Researcher: The target is a carboxymuconolactone decarboxylase-like domain-containing protein from Pseudomonadota.

Target sequence: MSRISPLSAPYPQDIQTAFDRIMGPGVPPLVLFSTLAKSERAWRKFMGGSLLDGSVLTLRQRELVINRVCARTGCEYEWGVHVLAFSKAAGLSREDIAETLRYPLNGTHWSADEAALLSTIDSLHDRATLSTAEFELAREHLNEEQILEVLMLAGFYRTVSYIANGLDLPLEKHAARFSAFNPG

Starting nanobody, numbered sequentially along the chain: QVQLVESGGGSVQAGGSLRLSCVASGDIDDVAILGWFRQAPGKEREGVAALNIIYGATYYADSVKGRFTVSLDNAKNTVYLQMNSLKPEDTALYYCAARLILLFFSIKPKDWDYWGQGTQVTVSA

Computed backbone of the complex, before any changes:
Amino acid sequence: MSRISPLSAPYPQDIQTAFDRIMGPGVPPLVLFSTLAKSERAWRKFMGGSLLDGSVLTLRQRELVINRVCARTGCEYEWGVHVLAFSKAAGLSREDIAETLRYPLNGTHWSADEAALLSTIDSLHDRATLSTAEFELAREHLNEEQILEVLMLAGFYRTVSYIANGLDLPLEKHAARFSAFNPG
Amino acid sequence: QVQLVESGGGSVQAGGSLRLSCVASGDIDDVAILGWFRQAPGKEREGVAALNIIYGATYYADSVKGRFTVSLDNAKNTVYLQMNSLKPEDTALYYCAARLILLFFSIKPKDWDYWGQGTQVTVSA
């Protein structure tokens, strides 16, 4: 049970319009959305901070970053939502999805550029910074604009993880589960 | 793999009605949305109507609201498009489409996973 009760229908018109644009008319919002909508300010900042429109990263790169952040924070809620919503479009195989959960990274699974991307997320998770060597490795595969986006995504989805984990949000009914992809 | 087979197209006078059918077969357990798109000559394919199977929610393009109805017969795995008060501008090749389990709404053709071959609807003045 969520520690903050989500906002219930009927919603204020601007909130309903946003939910309809995201979910489609007549579809209930994610619990994350209806929980954030309890505060107009929280909702506006969440929506205004989204990095899901256009990108200097490929969809695959974006989803790897997000999935890895959520894997490292133990945020099954958001990991499961993104796996459901974006993995096919992002070109993530079942093995790729499972490997976002593995720690330490499986160096024989990921290409050099994706290993650098995912190890950047691990460093941010563990230490909230990159060493000079870690930054240089990332720069071998990503330009400065892309590195900024990776850093911003990592921070944003850490914030999402705090909300989902800290408020004990119930998992979305159709979202992916760690147990379906976790190697035994 | 999902196969979609449309039927029910044809020629009709303006103001008339047609009912399109689309039979879905194959790995349909993962299908979340069934819908109809159309493409008029020289125009891009556009979304017409959609039905979210999980929530029962429907979508209609503004140009067809109040005239077209999408519905599903689960027993037959068949989605219908009832088209009433047809206008010449409804003339197009109509496609059935399926979208796998999804979380966020889209009517962009590129976001849909499986397509039928299309059925022609011609509305004469």

Modeller: Every structure and every effect on binding here is a computed prediction, not a measurement.

Researcher: In a word or two, what does the binder mutation p.Arg99Asp do to binding?

Modeller: Large predicted improvement, making it the running best. Neither side chain at this CDR3 position steadily contacts the target, so the effect seems indirect. The pose shifts: binder Asp30 reaches target Lys88, and binder Tyr55 trades target Pro28 for Met23 and His174. Binder Ile101 and Leu103 leave target Leu84 and Leu30, respectively.

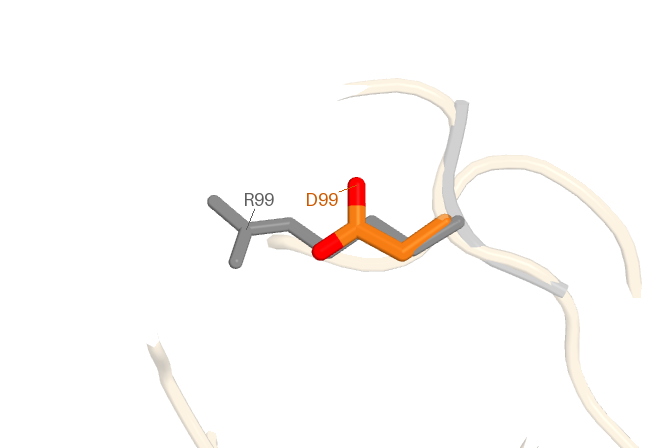
p.Arg99Asp, with the old binder laid onto the new pose; close-ups show the old side chain gray, the new orange and target residues blue, though none is near enough here. Throughout, dashed lines are the polar contacts of just the one model drawn; only those that persist from model to model count as bonds in the text.

Researcher: Is p.Tyr55Met + p.Leu102Phe + p.Phe105Gln stronger or weaker than the running best?

Modeller: Much weaker, as predicted, with no reliable placement on the target. Beforehand, binder Tyr55 in CDR2 lies against target Met23, Val27 and His174. In CDR3, Leu102 meets target Leu84 and Ala85, and Phe105 covers target Gly24 and Pro25. Losing two aromatic rings may matter, but the mutations cannot be separated here.

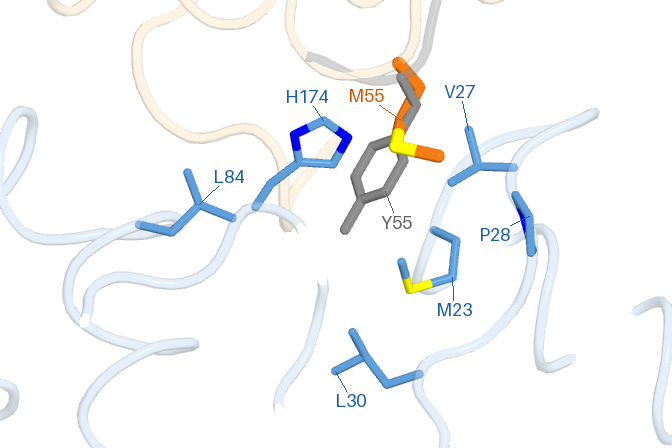
p.Tyr55Met laid onto the earlier pose, near target Met23, Val27 and His174.

Researcher: Would p.Asp30Ser + p.Gly56Asp + p.Ile101Glu be worth keeping?

Modeller: Yes, predicted binding improves, and all three carry forward. Binder Ser30 in CDR1 still touches target Lys88 but loses the salt bridge. Position 56 in CDR2 has no steady contact either way, while its neighbour Ala57 leaves target Gly26. Binder Glu101 rests against target Phe86 and Ala89 as isoleucine does. These contacts don't explain the gain.

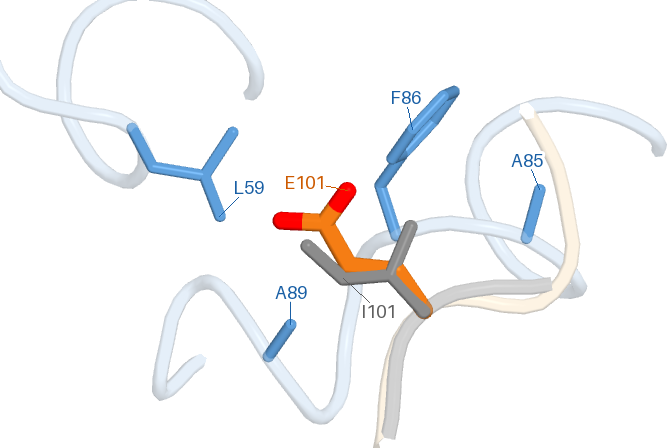
p.Ile101Glu beside target Leu59, Ala85, Phe86 and Ala89.

Researcher: Does p.Tyr55Arg + p.Leu102Thr + p.Phe104Thr retain less affinity than the running best?

Modeller: Yes, far less is predicted, and its position becomes uncertain. Binder Phe104 in CDR3 normally sits among target Ile22, Leu52 and Phe86, with a backbone hydrogen bond to Ile22. All three mutations put polar or charged groups against largely hydrophobic surface, which plausibly costs packing.

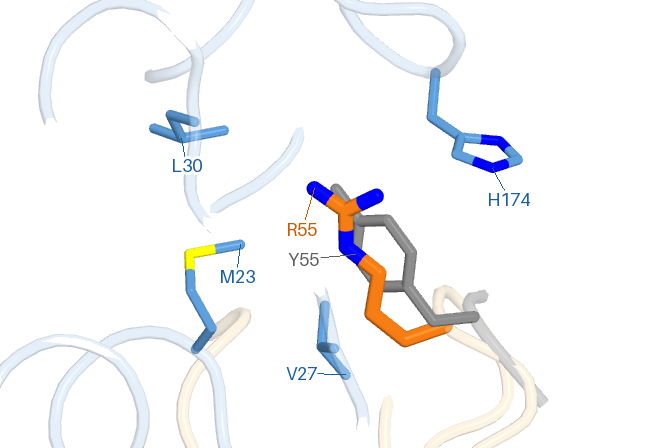
p.Tyr55Arg laid onto the earlier pose, near target Met23, Val27, Leu30 and His174.

Researcher: Is p.Asp29Ser + p.Ile53Thr + p.Ala57Ser enhancing, neutral or detrimental?

Modeller: Neutral in the prediction, so it isn't kept. Binder residue 29 in CDR1 retains its backbone-mediated hydrogen bond to target Lys88. In CDR2, position 53 makes no steady contact, and serine at 57 only grazes target Pro25, Gly26 and Val27, like alanine. Binder Tyr59 gains contact with target Pro25, without evident benefit.

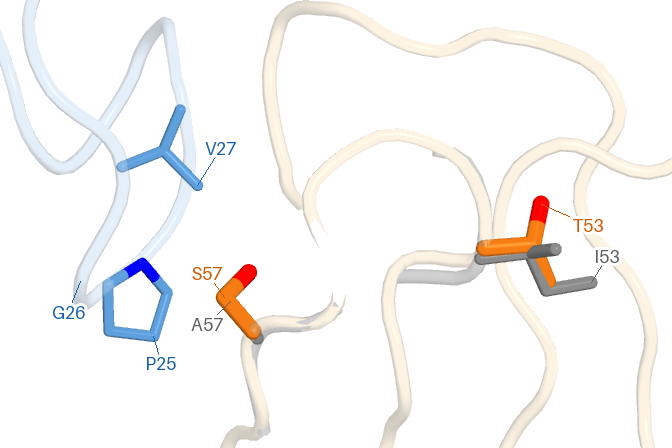
p.Ala57Ser and p.Ile53Thr, with target Pro25, Gly26 and Val27.

Researcher: What is your best estimate for p.Asn52Trp: does it strengthen, weaken or preserve binding?

Modeller: It greatly weakens it, by this estimate. Binder Asn52 in CDR2 just brushes target Met23 and Val27. Tryptophan hydrogen-bonds to the Met23 backbone and presses against target Gly24 and Pro25, while binder Ile54 reaches target Leu84. The added contacts don't account for the decline; perhaps the large ring disturbs how the loops meet.

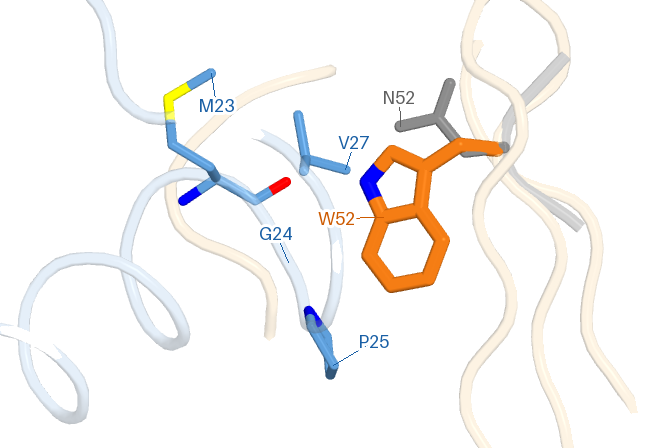
p.Asn52Trp beside target Met23, Gly24, Pro25 and Val27.

Researcher: What is the binding consequence of p.Asp29Thr?

Modeller: None predicted, and the running best stands. Binder Thr29 keeps the hydrogen bond to target Lys88, as serine does. A bond made through the backbone probably asks little of the side chain.

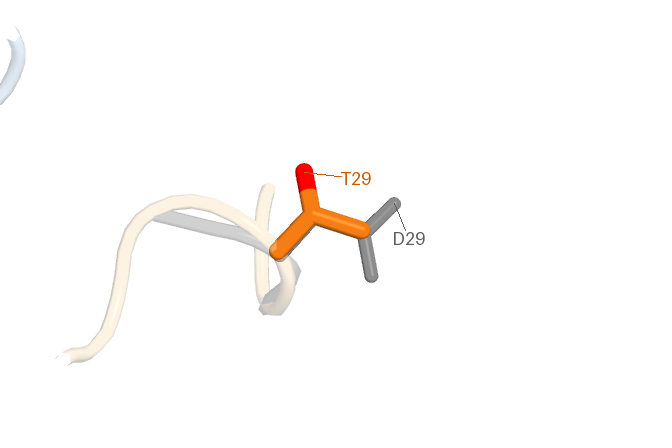
p.Asp29Thr, with no target residue near enough to draw.

Researcher: Is p.Leu100Glu a stronger or weaker binder?

Modeller: Weaker, in the prediction. Binder Leu100 in CDR3 rests against target Ala89, whereas glutamate only skims Ala85, Lys88 and Ala89, forming no salt bridge. Binder Glu101 also loses target Phe86, and binder Leu102 loses its backbone hydrogen bond to target Ala85. Leucine seems to help seat this stretch against the target helix.

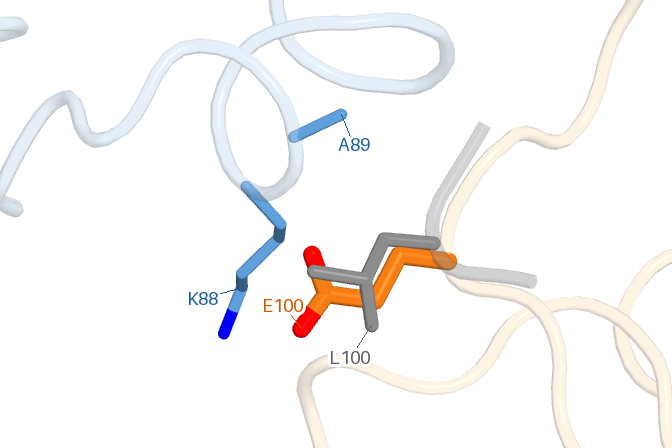
p.Leu100Glu beside target Lys88 and Ala89.

Researcher: If p.Tyr59Asn + p.Leu100Asn + p.Phe104Gln were adopted, would it be worth keeping?

Modeller: No, predicted binding falls sharply, and no dependable arrangement emerges. Binder Tyr59 in CDR2 has only a glancing contact with target Pro25 to lose, but Leu100 and Phe104 both fill hydrophobic sites. Polar amides likely suit those poorly, though no single mutation can be blamed.

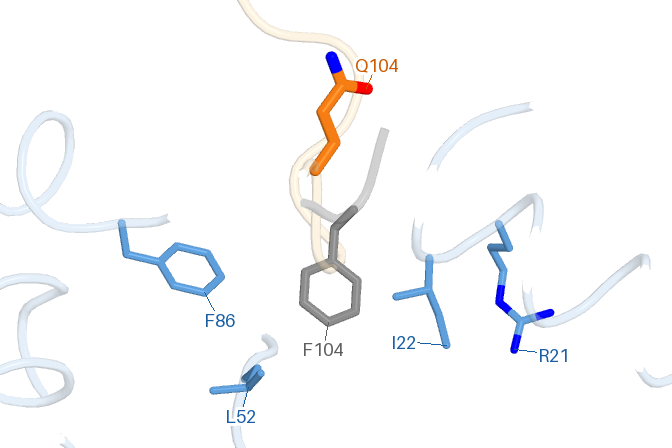
p.Phe104Gln with target Arg21, Ile22, Leu52 and Phe86.

Researcher: Does p.Ser30Lys + p.Tyr55Ile retain less affinity?

Modeller: Yes, much less by prediction, and the binder cannot be placed with confidence. Lysine at binder position 30 could repel target Lys88, while isoleucine may not span target Met23, Val27 and His174 as the tyrosine ring does. Either could contribute.

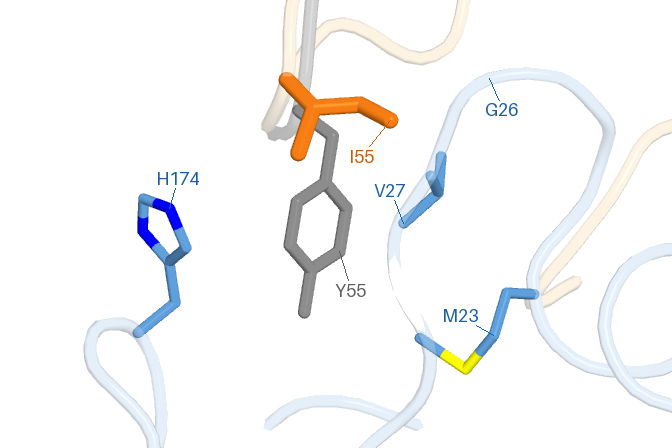
p.Tyr55Ile laid onto the earlier pose, near target Met23, Gly26, Val27 and His174.

Researcher: How would you classify p.Ser30Asp + p.Ile107Leu?

Modeller: Predicted to be enhancing, and it becomes the running best. Binder Asp30 keeps the contact with target Lys88 and restores the salt bridge. Position 107 in CDR3 has no steady target contact before or after. The charge pair is an appealing explanation, but neither mutation is isolated.

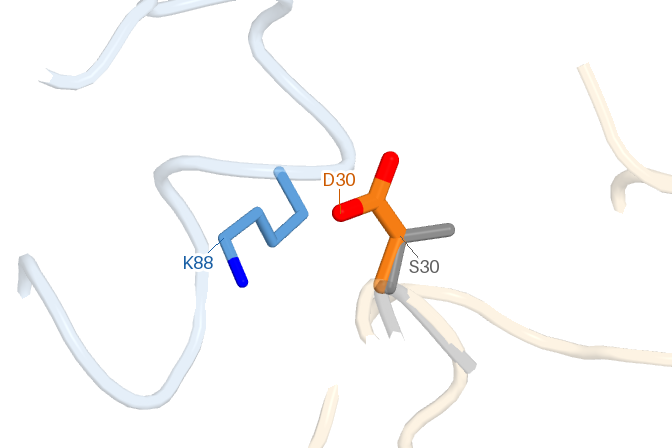
p.Ser30Asp beside target Lys88.

Researcher: Does p.Phe105Trp strengthen, weaken or preserve binding?

Modeller: It preserves it, by this estimate, so phenylalanine stays. Either binder ring covers target Gly24 and Pro25, and the backbone hydrogen bond to target Arg21 persists. This site apparently accepts a larger aromatic without rewarding it.

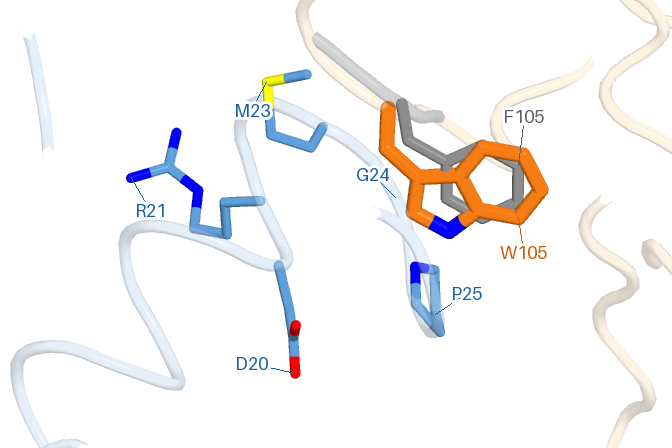
p.Phe105Trp with target Asp20, Arg21, Met23, Gly24 and Pro25.

Researcher: Briefly, what follows from p.Asn52Val + p.Phe104Asp?

Modeller: A steep predicted decline, with no trustworthy binding geometry. Aspartate at binder position 104 would put a charge among target Ile22, Leu52 and Phe86, which is probably costly. Valine also removes the binder's amide near target Met23 and Val27, so the blame may be shared.

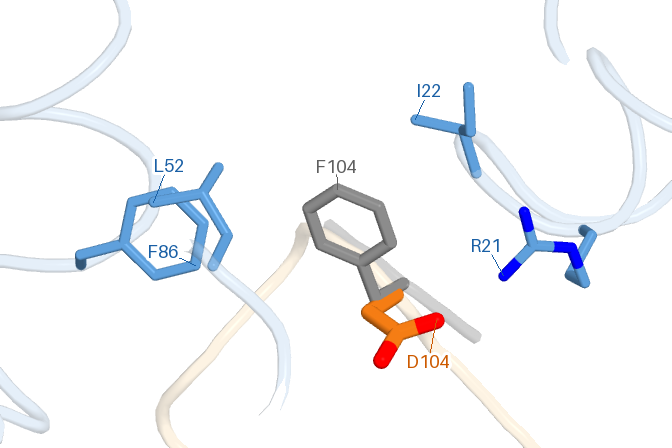
p.Phe104Asp laid onto the earlier pose, near target Arg21, Ile22, Leu52 and Phe86.

Researcher: Is p.Leu100Trp + p.Leu102Gly stronger or weaker than the running best?

Modeller: Far weaker, as modelled. Binder Trp100 contacts target Lys88 instead of Ala89, and Gly102 loses both the packing against target Leu84 and Ala85 and the backbone bond. Binder Glu101 leaves target Phe86 and Ala89, and Tyr55 leaves target Met23. CDR2 gains contacts along target Gly26 to Pro28, but these apparently cannot replace CDR3's hold on the helix.

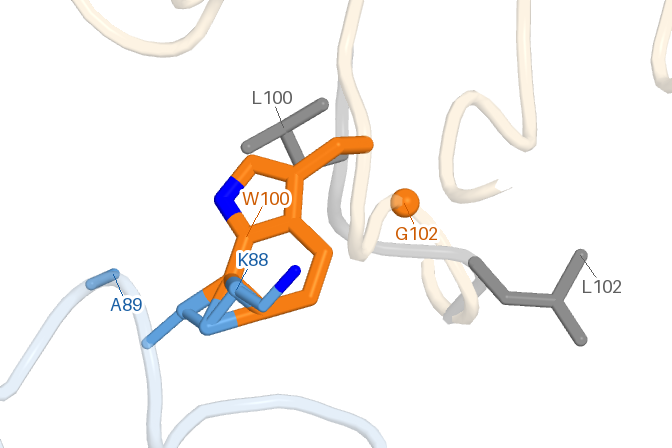
p.Leu100Trp and p.Leu102Gly, with the old binder laid onto the new pose, near target Lys88 and Ala89.

Researcher: Would p.Leu102Phe alone be worth keeping?

Modeller: No, predicted binding drops heavily. The ring still touches target Leu84 and Ala85, but the backbone hydrogen bond to Ala85 disappears, and binder Tyr55 loses target Met23. Hydrophobicity alone seems insufficient: leucine's size and shape may be what lets the two backbones meet.

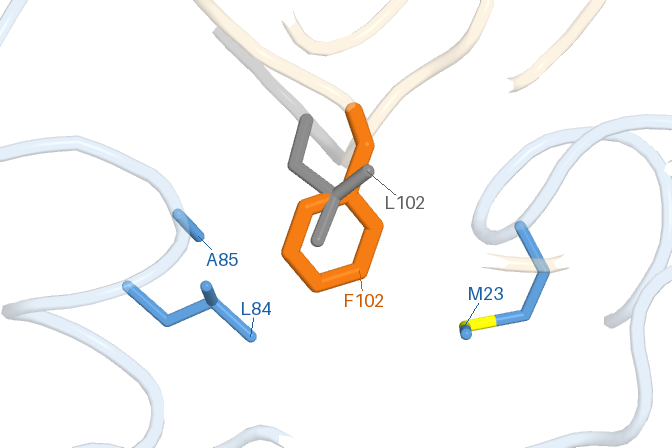
p.Leu102Phe beside target Met23, Leu84 and Ala85.

Researcher: Does p.Asp99Arg retain less affinity than the running best?

Modeller: No, it is predicted to hold more, and it is carried forward. Again neither binder side chain steadily touches the target, so contacts offer no explanation. Since the opposite mutation helps in the starting design, the preference here may depend on the surrounding sequence or pose.

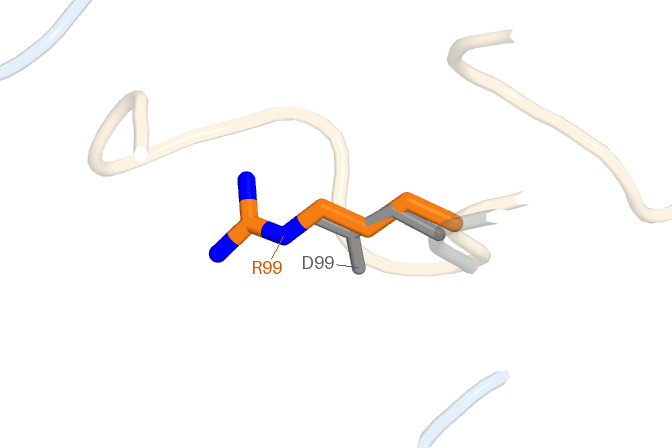
p.Asp99Arg, with no target residue near enough to draw.

Researcher: Is p.Asn52Ile enhancing, neutral or detrimental?

Modeller: Detrimental in the prediction, so it is dropped. Binder Ile52 lightly touches target Gly24 as well as Met23 and Val27, and binder Ile54 reaches target Leu84, as it does with tryptophan at 52. Both replacements may unsettle a loop arrangement that small, polar asparagine supports.

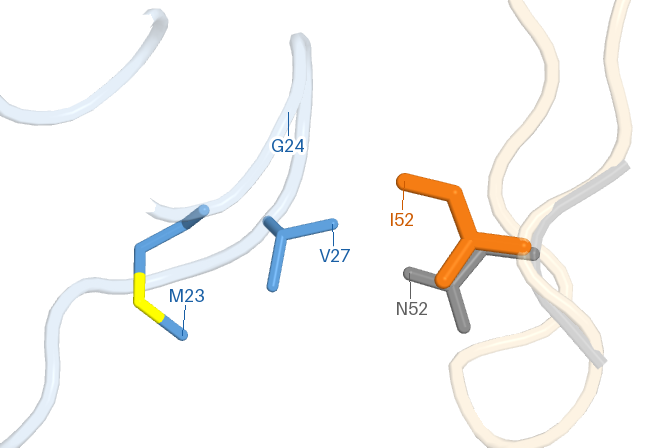
p.Asn52Ile beside target Met23, Gly24 and Val27.

Researcher: Which design is best overall?

Modeller: The one carrying p.Gly56Asp + p.Ile101Glu + p.Ile107Leu, with positions 30 and 99 back at their starting residues. It has a confidently modelled interface and is predicted to bind far better than the start.

Final sequence: QVQLVESGGGSVQAGGSLRLSCVASGDIDDVAILGWFRQAPGKEREGVAALNIIYDATYYADSVKGRFTVSLDNAKNTVYLQMNSLKPEDTALYYCAARLELLFFSLKPKDWDYWGQGTQVTVSA

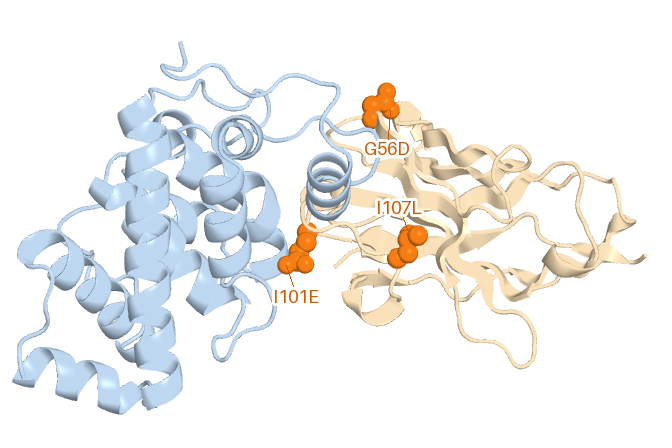
The final complex, with the target pale blue, the binder pale orange and side chains that differ from the start as orange spheres.

Researcher: What does this target want from a binder?

Modeller: The predictions favor a largely hydrophobic CDR3, secured by backbone hydrogen bonds to target Arg21, Ile22 and Ala85. They favor leucine at binder 100 against target Ala89, and at 102 against target Leu84 and Ala85. Binder Leu103, never varied, meets target Met23, Ala85 and Phe86, while glutamate fits at binder 101. Phenylalanine at binder 104 fills the patch of target Ile22, Leu52 and Phe86, and either phenylalanine or tryptophan at 105 covers target Gly24 and Pro25.

Outside CDR3, they favor binder Tyr55 across target Met23, Val27 and His174, a small polar Asn52, and probably Asp30 opposite target Lys88. The evidence for binder positions 30, 55 and 104 comes only from combined mutations. Binder position 29 tolerates serine or threonine.

The predictions argue against glutamate at binder 100, phenylalanine at 102, and tryptophan or isoleucine at 52. Less certainly, they also discourage replacing Tyr55, shrinking Leu102, or putting polar or charged groups at 104.